# An antibody Fv against a Candidatus Jorgensenbacteria cysteine methyltransferase

A phenylalanine on one of the target's helices lay among several greasy side chains of the starting antibody's light chain (LC), while the heavy chain (HC) hydrogen-bonded to a glutamate on a target loop. The target was a cysteine methyltransferase from Candidatus Jorgensenbacteria, possibly just one domain of it. All structures and effects described here were computed, and none was confirmed by experiment.

Target sequence: MKKKLSFKEKVWTAAKFIPPGKVSTYKEISRIINQPQAFRAVGQALNKNKNLYPPKFSGKILAGEKIPCHRVIRSSGFIGGYVKGQREKIRILKKEGVQIKNCRIDLKRFCFIFGSKNIRRFGKLK

Starting Fv: VH: EVQLVESGGGLVQPGGSLRLSCVASGFTFSDYAMNWVRQAPGKGLEWLSYISESGRYIYYADSVKGRFTISRDNAKNSMYLQMNSLRAEDTAVYYCVRFFAPNLPPPSNPDPDSWGQGTLVTVSS VL: DIVMTQSPLSLPVTPGEPASISCRSSQSLLQFGINLLDWYLQKPGQSPQLLIYLASNRASGVPDRFSGSGSGTDFTLKISRVEAEDVGVYYCMQSLEGYTFGQGTRLEIK

Structure prediction before any mutation:
């Protein structure tokens, strides 16, 4: 029997693939979960996450109970909101090696694109 | 520098109990989910149990559900496996494991998984 | 439950020759363009160590003669030129729903 993921669970699962030092966008998340027009709802789902691992999403897929909501930003490159405030989002992203200038991130450098080819370039090589 | 050291293995009779410990060092233990994996002599690997960073989420393989209990004490950098109602088929080397996780820091990529040396549990009459 | 099937289970190889190990899952391991399949090597007398993660990425310190490929349900580990140090048991593991290892492939030098 196939277990159907809710919209929020799909958002949270997709976000867990974003590695430290990279970001994705609400629009990219909406695209990869096959709900391309739902990017505002993606933001709402991420903002409701209180560092809780969803019960239906098995942490068995990826280690850890935390959803890296701080790694999801606007497609314009602006940081956007965060449940613990924008200043905390910036602090965490900088600690992960993401460069931020005037609350903007250069998506050409730091955007994680879902798909097998992007994974081959995980972080620094050497 | 990452180390996982299991202890508590030994010989036990069927129906008995045993408590395994795993002490971690070289990383921030409370940032990582942890697992137990076993390997019966001459056999393959079998995942047994998972515990999330805070201990909030716990999962078991069907083969041990109801008999084994995983727990952790983050203040002591330790994970435990309480094994009850032991059977002969539970005879194995038991490993404490931190599996690879792409979403966790750092990006000294990849963050390799870590396995302890294992502790032998023998269940025999 | 996801069943992981490896072939061959025993693989004798002449040094310097290539080797290929197949892993098949009972359901697709592809999620959001990412294959949740890892490869492990357990050398004699040692604990398992990660070799390939997410189907095709070499773990740190793994020689480039090792490569992983495949998607969905069918995955392959290749060793371009087998060396004596490559002896051991190779396991694939799925991480989509729980963790499940394949039966293992014992690689031995002829």
């Amino acid at each position: 029997m196939k277990k159907k993921l809710s919209f929020k669970e799909k958002v949270w699962t997709a976000a867990k693939f974003i590695p430290p030092g990279k970001v994705s966008t609400y629009k990219e998340i909406s695209r990869i979960i096959n709900q391309p027009q739902a990017f505002r709802a993606v933001g709402q789902a991420l903002n409701k996450n209180k560092n809780l691992y969803p019960p239906k999403f098995s942490g068995k897929i990826l280690a850890g109970e935390k959803i890296p909501c701080h790694r999801v930003i606007r497609s314009s490159g602006f940081i956007g909101g965060y449940v613990k405030g924008q200043r905390e989002k910036i602090r965490i992203l900088k600690k992960e090696g993401v460069q931020i200038k005037n609350c903007r991130i250069d998506l050409k450098r730091f955007c994680f694109i879902f798909g097998s080819k992007n994974i081959r370039r995980f972080g620094k090589l050497k | 520098e990452v180390q996982l050291v299991e202890s508590g293995g030994g010989l036990v009779q069927p129906g008995g109990s045993l408590r395994l410990s795993c002490v971690a060092s070289g990383f921030t233990f409370s940032d990582y989910a942890m697992n137990w994996v076993r390997q019966a002599p001459g056999k393959g690997l079998e995942w047994l149990s998972y515990i999330s960073e805070s201990g909030r989420y716990i999962y078991y393989a069907d083969s041990v559900k109801g008999r084994f209990t995983i727990s952790r004490d983050n203040a002591k950098n330790s994970m435990y496996l309480q094994m009850n109602s032991l059977r002969a088929e539970d005879t194995a080397v038991y490993y404490c494991v931190r599996f690879f996780a792409p979403n966790l820091p750092p990006p000294s990529n990849p963050d390799p998984d870590s396995w302890g040396q294992g502790t032998l549990v023998t269940v025999s009459s | 439950d996801i069943v992981m099937t490896q072939s061959p289970l025993s693989l004798p190889v002449t040094p310097g020759e290539p080797a290929s190990i197949s892993c098949r899952s009972s359901q697709s391991l592809l999620q959001f363009g990412i294959n949740l399949l890892d490869w492990y090597l357990q050398k004699p007398g040692q604990s398992p160590q990660l070799l390939i993660y997410l189907a095709s990425n070499r773990a740190s310190g793994v020689p480039d003669r090792f490569s992983g490929s495949g998607s969905g349900t069918d995955f392959t580990l290749k060793i371009s030129r087998v060396e004596a140090e490559d002896v051991g048991v190779y396991y694939c593991m799925q991480s989509l729903e729980g963790y499940t290892f394949g039966q293992g492939t014992r690689l031995e030098i002829k």

Numbering is sequential along each chain. Antibody residues and mutations carry HC or LC, and residues without a prefix are the target's. Each variant was made from, and compared with, the best design up to that point, called the working design.

## Loops facing Glu65, Phe17 and Leu62

HC Y57F left predicted binding about the same and was not kept. In CDR-H2, the tyrosine had packed against Tyr53 and Glu65 and hydrogen-bonded to the backbone of Tyr53. Phenylalanine preserved the packing but had no hydroxyl for the bond, which apparently contributed little.

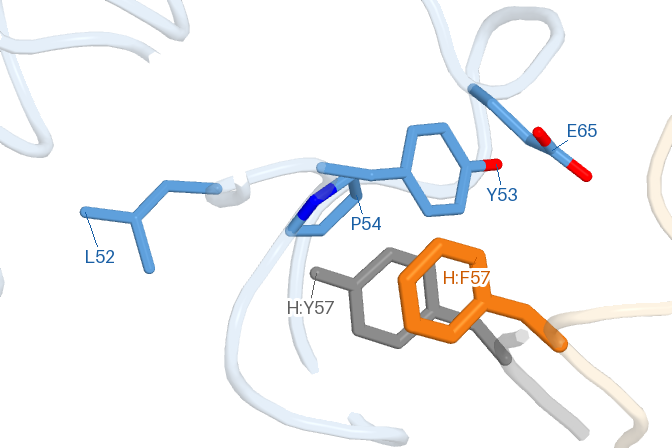
HC Y57F near Tyr53 and Glu65, with the old side chain in gray, the new one in orange and target residues in blue. Here and below, any dashes link polar atoms that lie close in one sampled model; the text goes by what most predictions agree on, which may be fewer bonds.

LC Q31L made predicted binding stronger and entered the working design. The CDR-L1 glutamine had only grazed Leu5, Thr13, Phe17 and Ile61, whereas leucine packed against Phe17. A nonpolar side chain probably suited this largely hydrophobic surface better than an amide did.

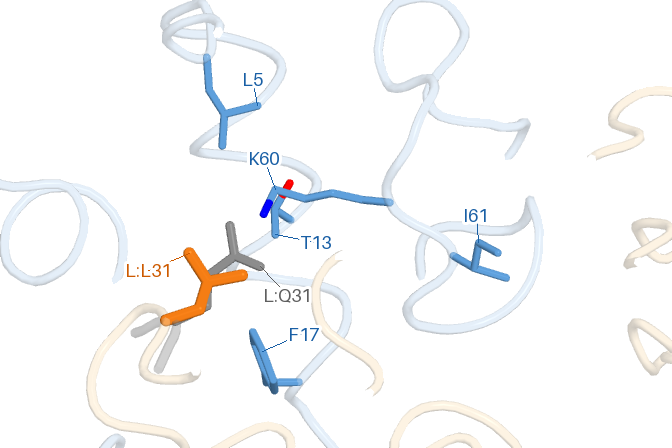
LC Q31L with target Thr13, Phe17 and Ile61.

With HC P102N, predicted binding was weaker, so the proline stayed. This CDR-H3 residue had rested on Leu62 and Ile119, but asparagine found no steady contact. The pose shifted, and a backbone hydrogen bond between LC Gly98 and Gly59 disappeared. A polar, more flexible residue may have been a poor substitute for the rigid ring.

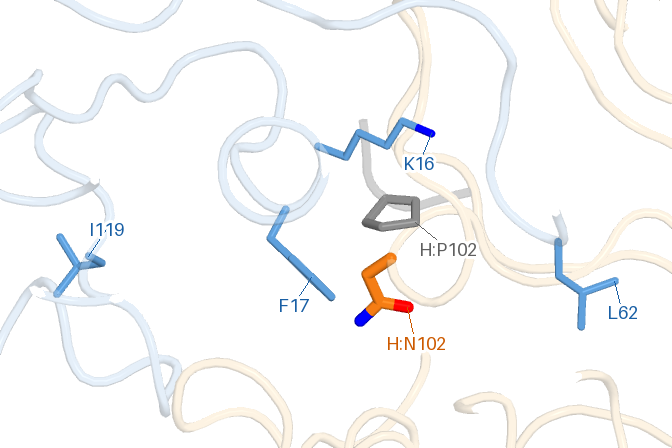
HC P102N with target Phe17, Leu62 and Ile119.

The pair HC Y32F/LC S95W gave stronger predicted binding, and both mutations were carried forward. HC position 32 had no steady target contact before or after. In CDR-L3, tryptophan reached Leu62, where serine had made no lasting contact. HC Tyr57 gained a hydrogen bond to the Pro54 backbone, while the bond from LC Gly98 to Gly59 was lost. The new hydrophobic packing is a plausible explanation, but neither mutation was tested alone.

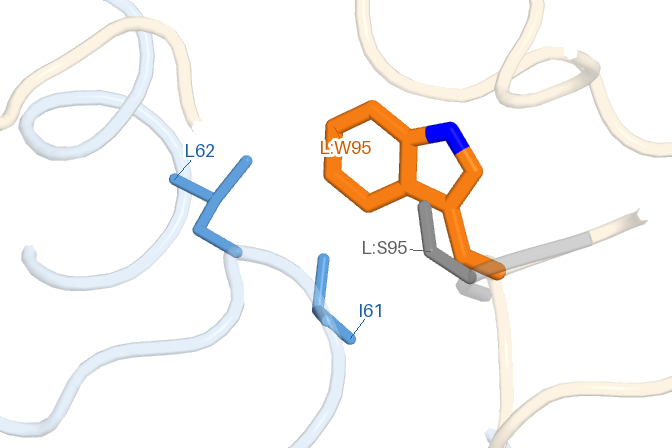
LC S95W beside target Ile61 and Leu62.

## LC position 32 and CDR-H3

LC F32K made predicted binding far weaker and was discarded. The phenylalanine had nestled among Lys10, Thr13, Ala14, Phe17, Ile32 and Ile33. With lysine, the complex could not be placed with confidence, so its contacts are unknown. Losing the ring and bringing a charge into a mostly nonpolar pocket would both be expected to cost binding.

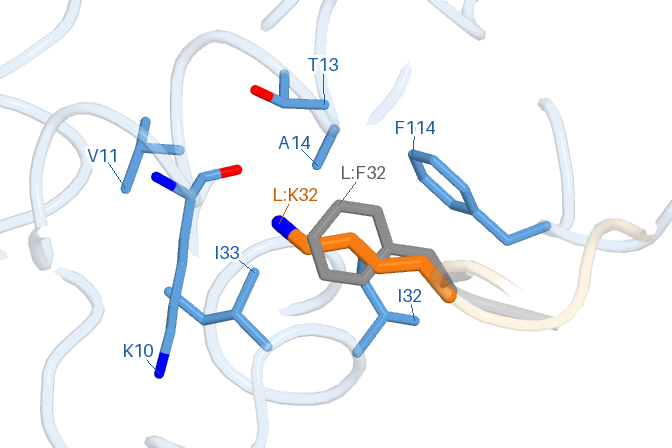
LC F32K laid onto the earlier design's pose, among target Lys10, Thr13, Ala14, Ile32 and Ile33.

HC P105G made no clear difference to predicted binding and was set aside. Proline and glycine alike only brushed Pro20. The pose moved and contacts were traded: HC Tyr50 went from Ala63 to Leu62, LC Ile34 went from Ile119 to Phe114, HC Ala101 gained Ala63, and HC Phe100 left Phe122. These exchanges seemed to balance out.

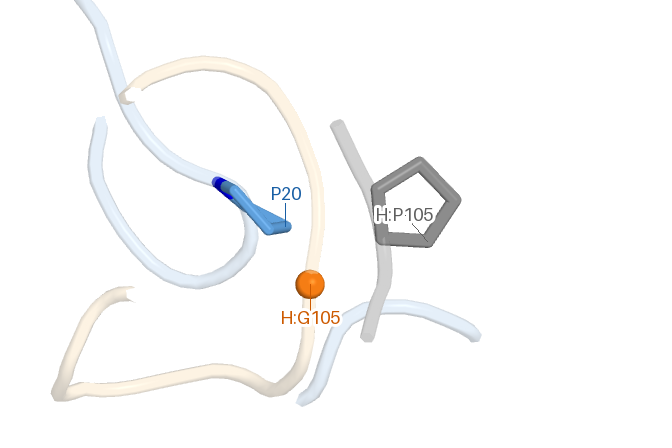
HC P105G next to target Pro20.

Predicted binding grew stronger with HC L104K, which joined the working design. Leucine had lightly touched Pro20 and Ala63, and lysine added only faint contact with Lys66 and Phe122. Packing on Ala63 passed from HC Tyr50 to HC Ala101. The lysine formed no salt bridge, and these small changes do not explain the gain.

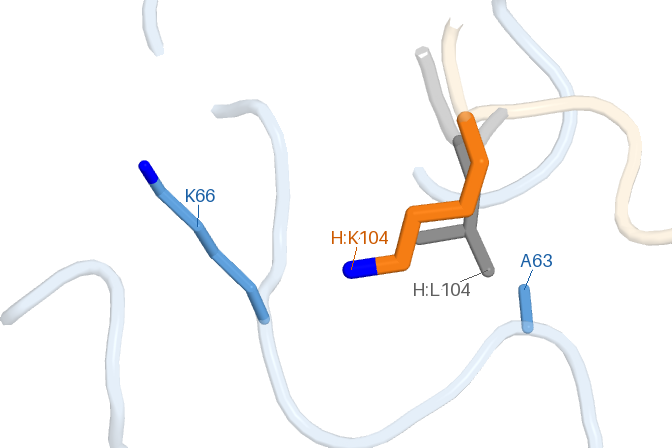
HC L104K with target Ala63 and Lys66.

LC F32G/Y53V left predicted binding far weaker, and neither mutation was kept. Glycine vacated the phenylalanine's pocket and made only a backbone hydrogen bond with Ile32. In the framework, valine lost the tyrosine's slight contact with the stretch from Ile119 to Phe122. The pose shifted, breaking hydrogen bonds from HC Asn103 to Arg71 and from LC Asn35 to Ser116. Given the lysine result, the missing LC Phe32 ring was the likelier cause, though the valine may have contributed.

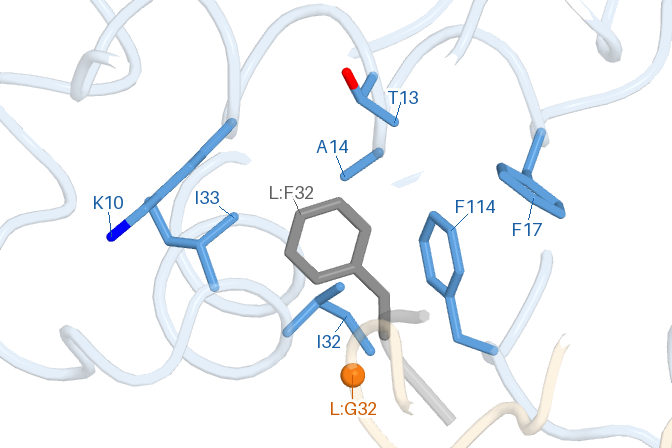
LC F32G with target Thr13, Ala14, Phe17, Ile32 and Ile33.

HC P102Y weakened predicted binding and was dropped. In this working design the proline packed on Phe17 and Ile119, and tyrosine retained only Phe17. HC Ala101 also lost Ala63, HC Pro106 lost Phe122, and LC Asn35 lost its bond to Ser116. Since asparagine had fared worse here too, proline's compact shape and hold on the backbone may have helped arrange the loop.

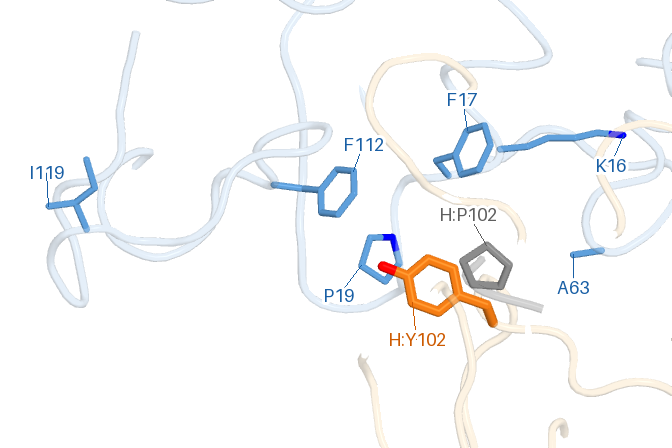
HC P102Y with target Lys16, Phe17 and Ile119.

## Around Phe17 and Ser116

After LC L31I, predicted binding was essentially unchanged, and leucine remained. Isoleucine packed on Ile61 in place of Phe17, while LC Leu36 and LC Leu96 also reached Ile61 and LC Glu97 met Lys60. Either aliphatic side chain seemed able to find a hydrophobic partner here.

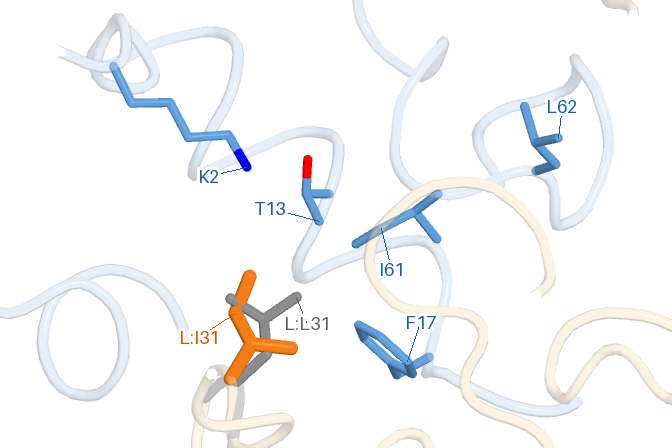
LC L31I with target Phe17, Ile61 and Leu62.

HC N103F produced far weaker predicted binding and was rejected. The asparagine had packed on Lys16, hydrogen-bonded to the backbones of Lys16 and Ala63, and bonded to Arg71 through its own backbone. Phenylalanine made none of these bonds and lay against Phe17 and Ile119, both of which HC Pro102 lost. The ring apparently gave up a polar anchor for a surface that was already covered.

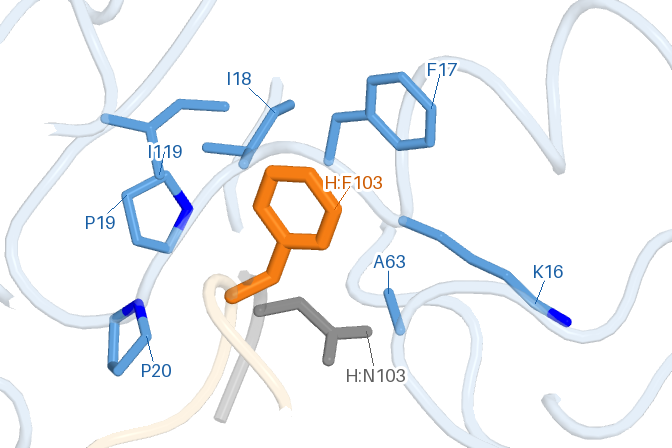
HC N103F with target Lys16, Phe17, Ala63 and Ile119.

For LC S56V, predicted binding held about level, and the mutation was not adopted. The CDR-L2 serine had just skimmed Lys117. Valine packed on Ser116 and Lys117, and LC Tyr99 gained a hydrogen bond to the Leu62 backbone. Extra contact with these polar helix residues seemed to be worth little.

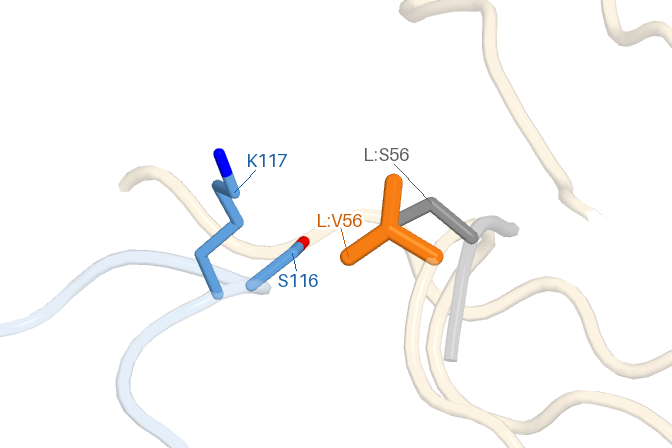
LC S56V beside target Ser116 and Lys117.

LC L36S/L54Y made predicted binding weaker, so both leucines stayed. Serine gave up the packing of LC Leu36 on Phe17, while tyrosine still touched Ile119 as LC Leu54 had. LC Trp95 gained contact with Phe17, but HC Ala101 lost Ala63, HC Pro102 lost Ile119, and LC Asn35 lost its bond to Ser116. Removing a leucine from Phe17 could account for the decline, although the two mutations were not separated.

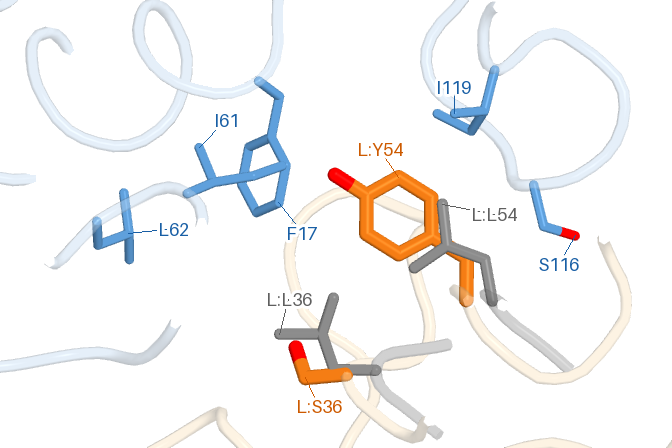
LC L36S/L54Y with target Phe17, Ile61, Ser116 and Ile119.

## The Gly59 to Glu65 loop and CDR-L2

Predicted binding was far weaker with HC S52R/Y59N, and the pair was discarded. The serine had packed against Glu65 and hydrogen-bonded to it. Arginine, despite its complementary charge, packed on Gly64 instead, and asparagine lost the tyrosine's contact with Ile61. HC Glu53 also came away from Gly64 and Glu65. A new salt bridge from HC Lys104 to Glu65 and fresh LC contacts with Ile61 did not compensate. Crowding at HC position 52, loss of the ring at HC position 59, or both may have been responsible.

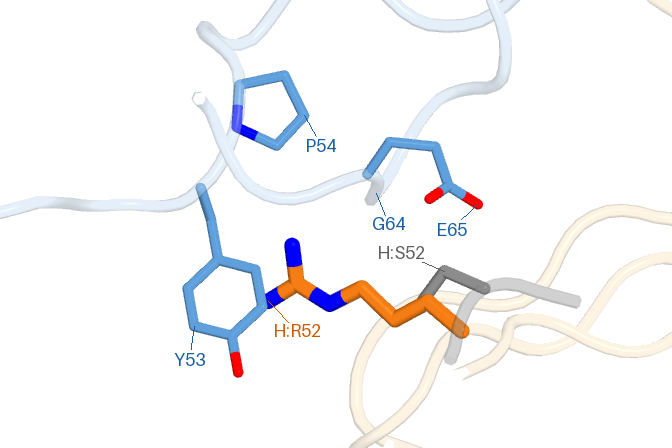
HC S52R with target Tyr53, Gly64 and Glu65.

LC S56G had little effect on predicted binding and was not retained. Glycine lost the serine's glancing contact with Lys117. Elsewhere, LC Tyr99 bonded to the Leu62 backbone and HC Pro102 left Ile119. With serine, valine and glycine performing alike, this side chain appeared to matter little.

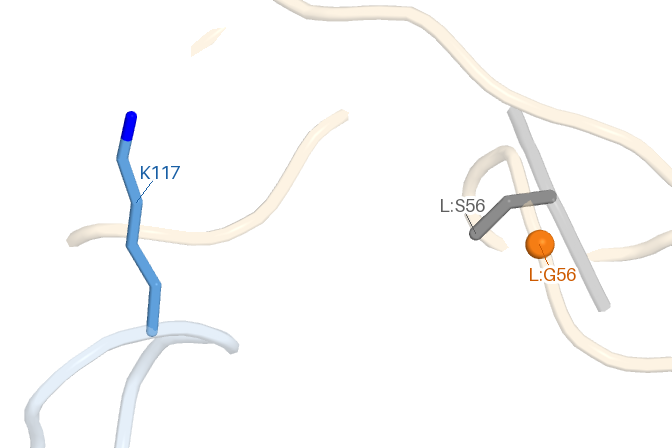
LC S56G near target Lys117.

LC N35E/L54F also left predicted binding about where it was, and the working design stood. Glutamate kept the hydrogen bond to Ser116, which came from the antibody's backbone and so did not require asparagine. Phenylalanine extended the leucine's packing on Ile119 to Phe17 and Ser116, while HC Pro102 lost Ile119. An aromatic ring could therefore be accommodated at LC position 54, which pointed tentatively to LC L36S as the cost in the earlier pair.

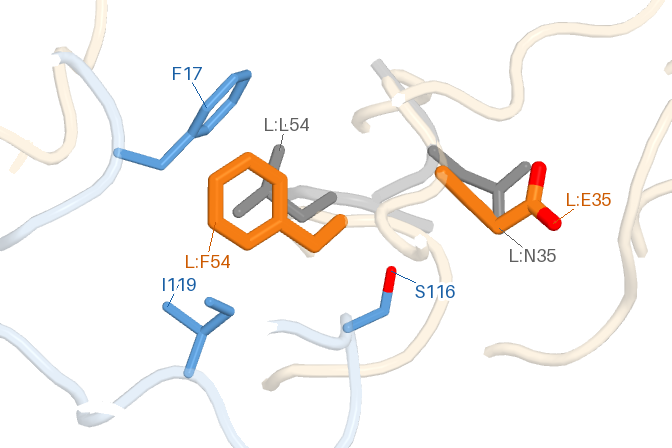
LC N35E/L54F with target Phe17, Ser116 and Ile119.

HC A101N/LC W95S gave weaker predicted binding and was not kept. Asparagine replaced the alanine's packing on Ala63 with a hydrogen bond to its backbone. Serine lay against Gly59 and Lys60, whereas tryptophan had packed on Leu62. The pose shifted, bringing LC Tyr99 to Gly59 and Lys60 but taking HC Pro102 off Phe17 and HC Pro106 off Phe122. The result fit a useful role for LC Trp95, though once again it had changed alongside another residue.

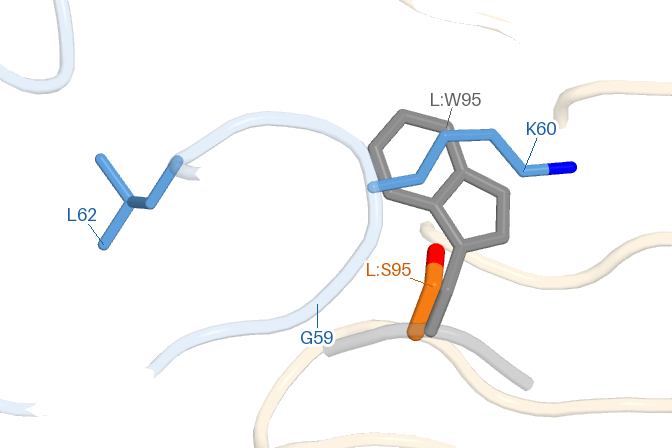
LC W95S with target Gly59, Lys60 and Leu62.

## The interface as a whole

The best design carried HC Y32F/L104K and LC Q31L/S95W. Its predicted binding was far stronger than that of the starting Fv, and its interface was modelled with confidence.

Final Fv: VH: EVQLVESGGGLVQPGGSLRLSCVASGFTFSDFAMNWVRQAPGKGLEWLSYISESGRYIYYADSVKGRFTISRDNAKNSMYLQMNSLRAEDTAVYYCVRFFAPNKPPPSNPDPDSWGQGTLVTVSS VL: DIVMTQSPLSLPVTPGEPASISCRSSQSLLLFGINLLDWYLQKPGQSPQLLIYLASNRASGVPDRFSGSGSGTDFTLKISRVEAEDVGVYYCMQWLEGYTFGQGTRLEIK

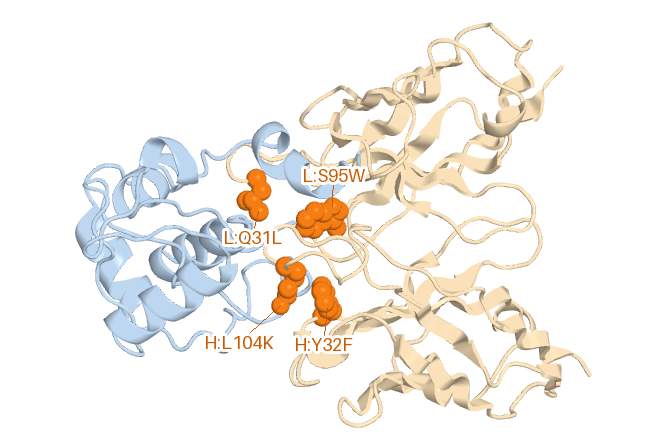
The final complex, with the target in pale blue, the antibody in pale orange and side chains that differ from the start as orange spheres.

The predictions favored a hydrophobic cover over Phe17 and its neighbors. LC Phe32 filled the pocket lined by Thr13, Ala14, Phe17, Ile32 and Ile33, with LC Ile34, LC Leu36 and an aliphatic residue at LC position 31 alongside. In CDR-H3, they favored proline at HC position 102 against Phe17 and Ile119, and asparagine at HC position 103 for hydrogen bonds to the Lys16 and Ala63 backbones. Lysine was preferred to leucine at HC position 104, for reasons that remained unclear.

On the target loop, the favored designs placed LC Trp95 on Leu62, HC Tyr59 on Ile61 and the small hydroxyl of HC Ser52 at Glu65, although the evidence for each came from paired mutations. HC positions 57 and 105 and LC position 56 tolerated the substitutions tried. The predictions argued against charging or emptying the pocket held by LC Phe32, replacing HC Pro102 with a polar or bulky residue, and trading the hydrogen bonds of HC Asn103 for an aromatic ring.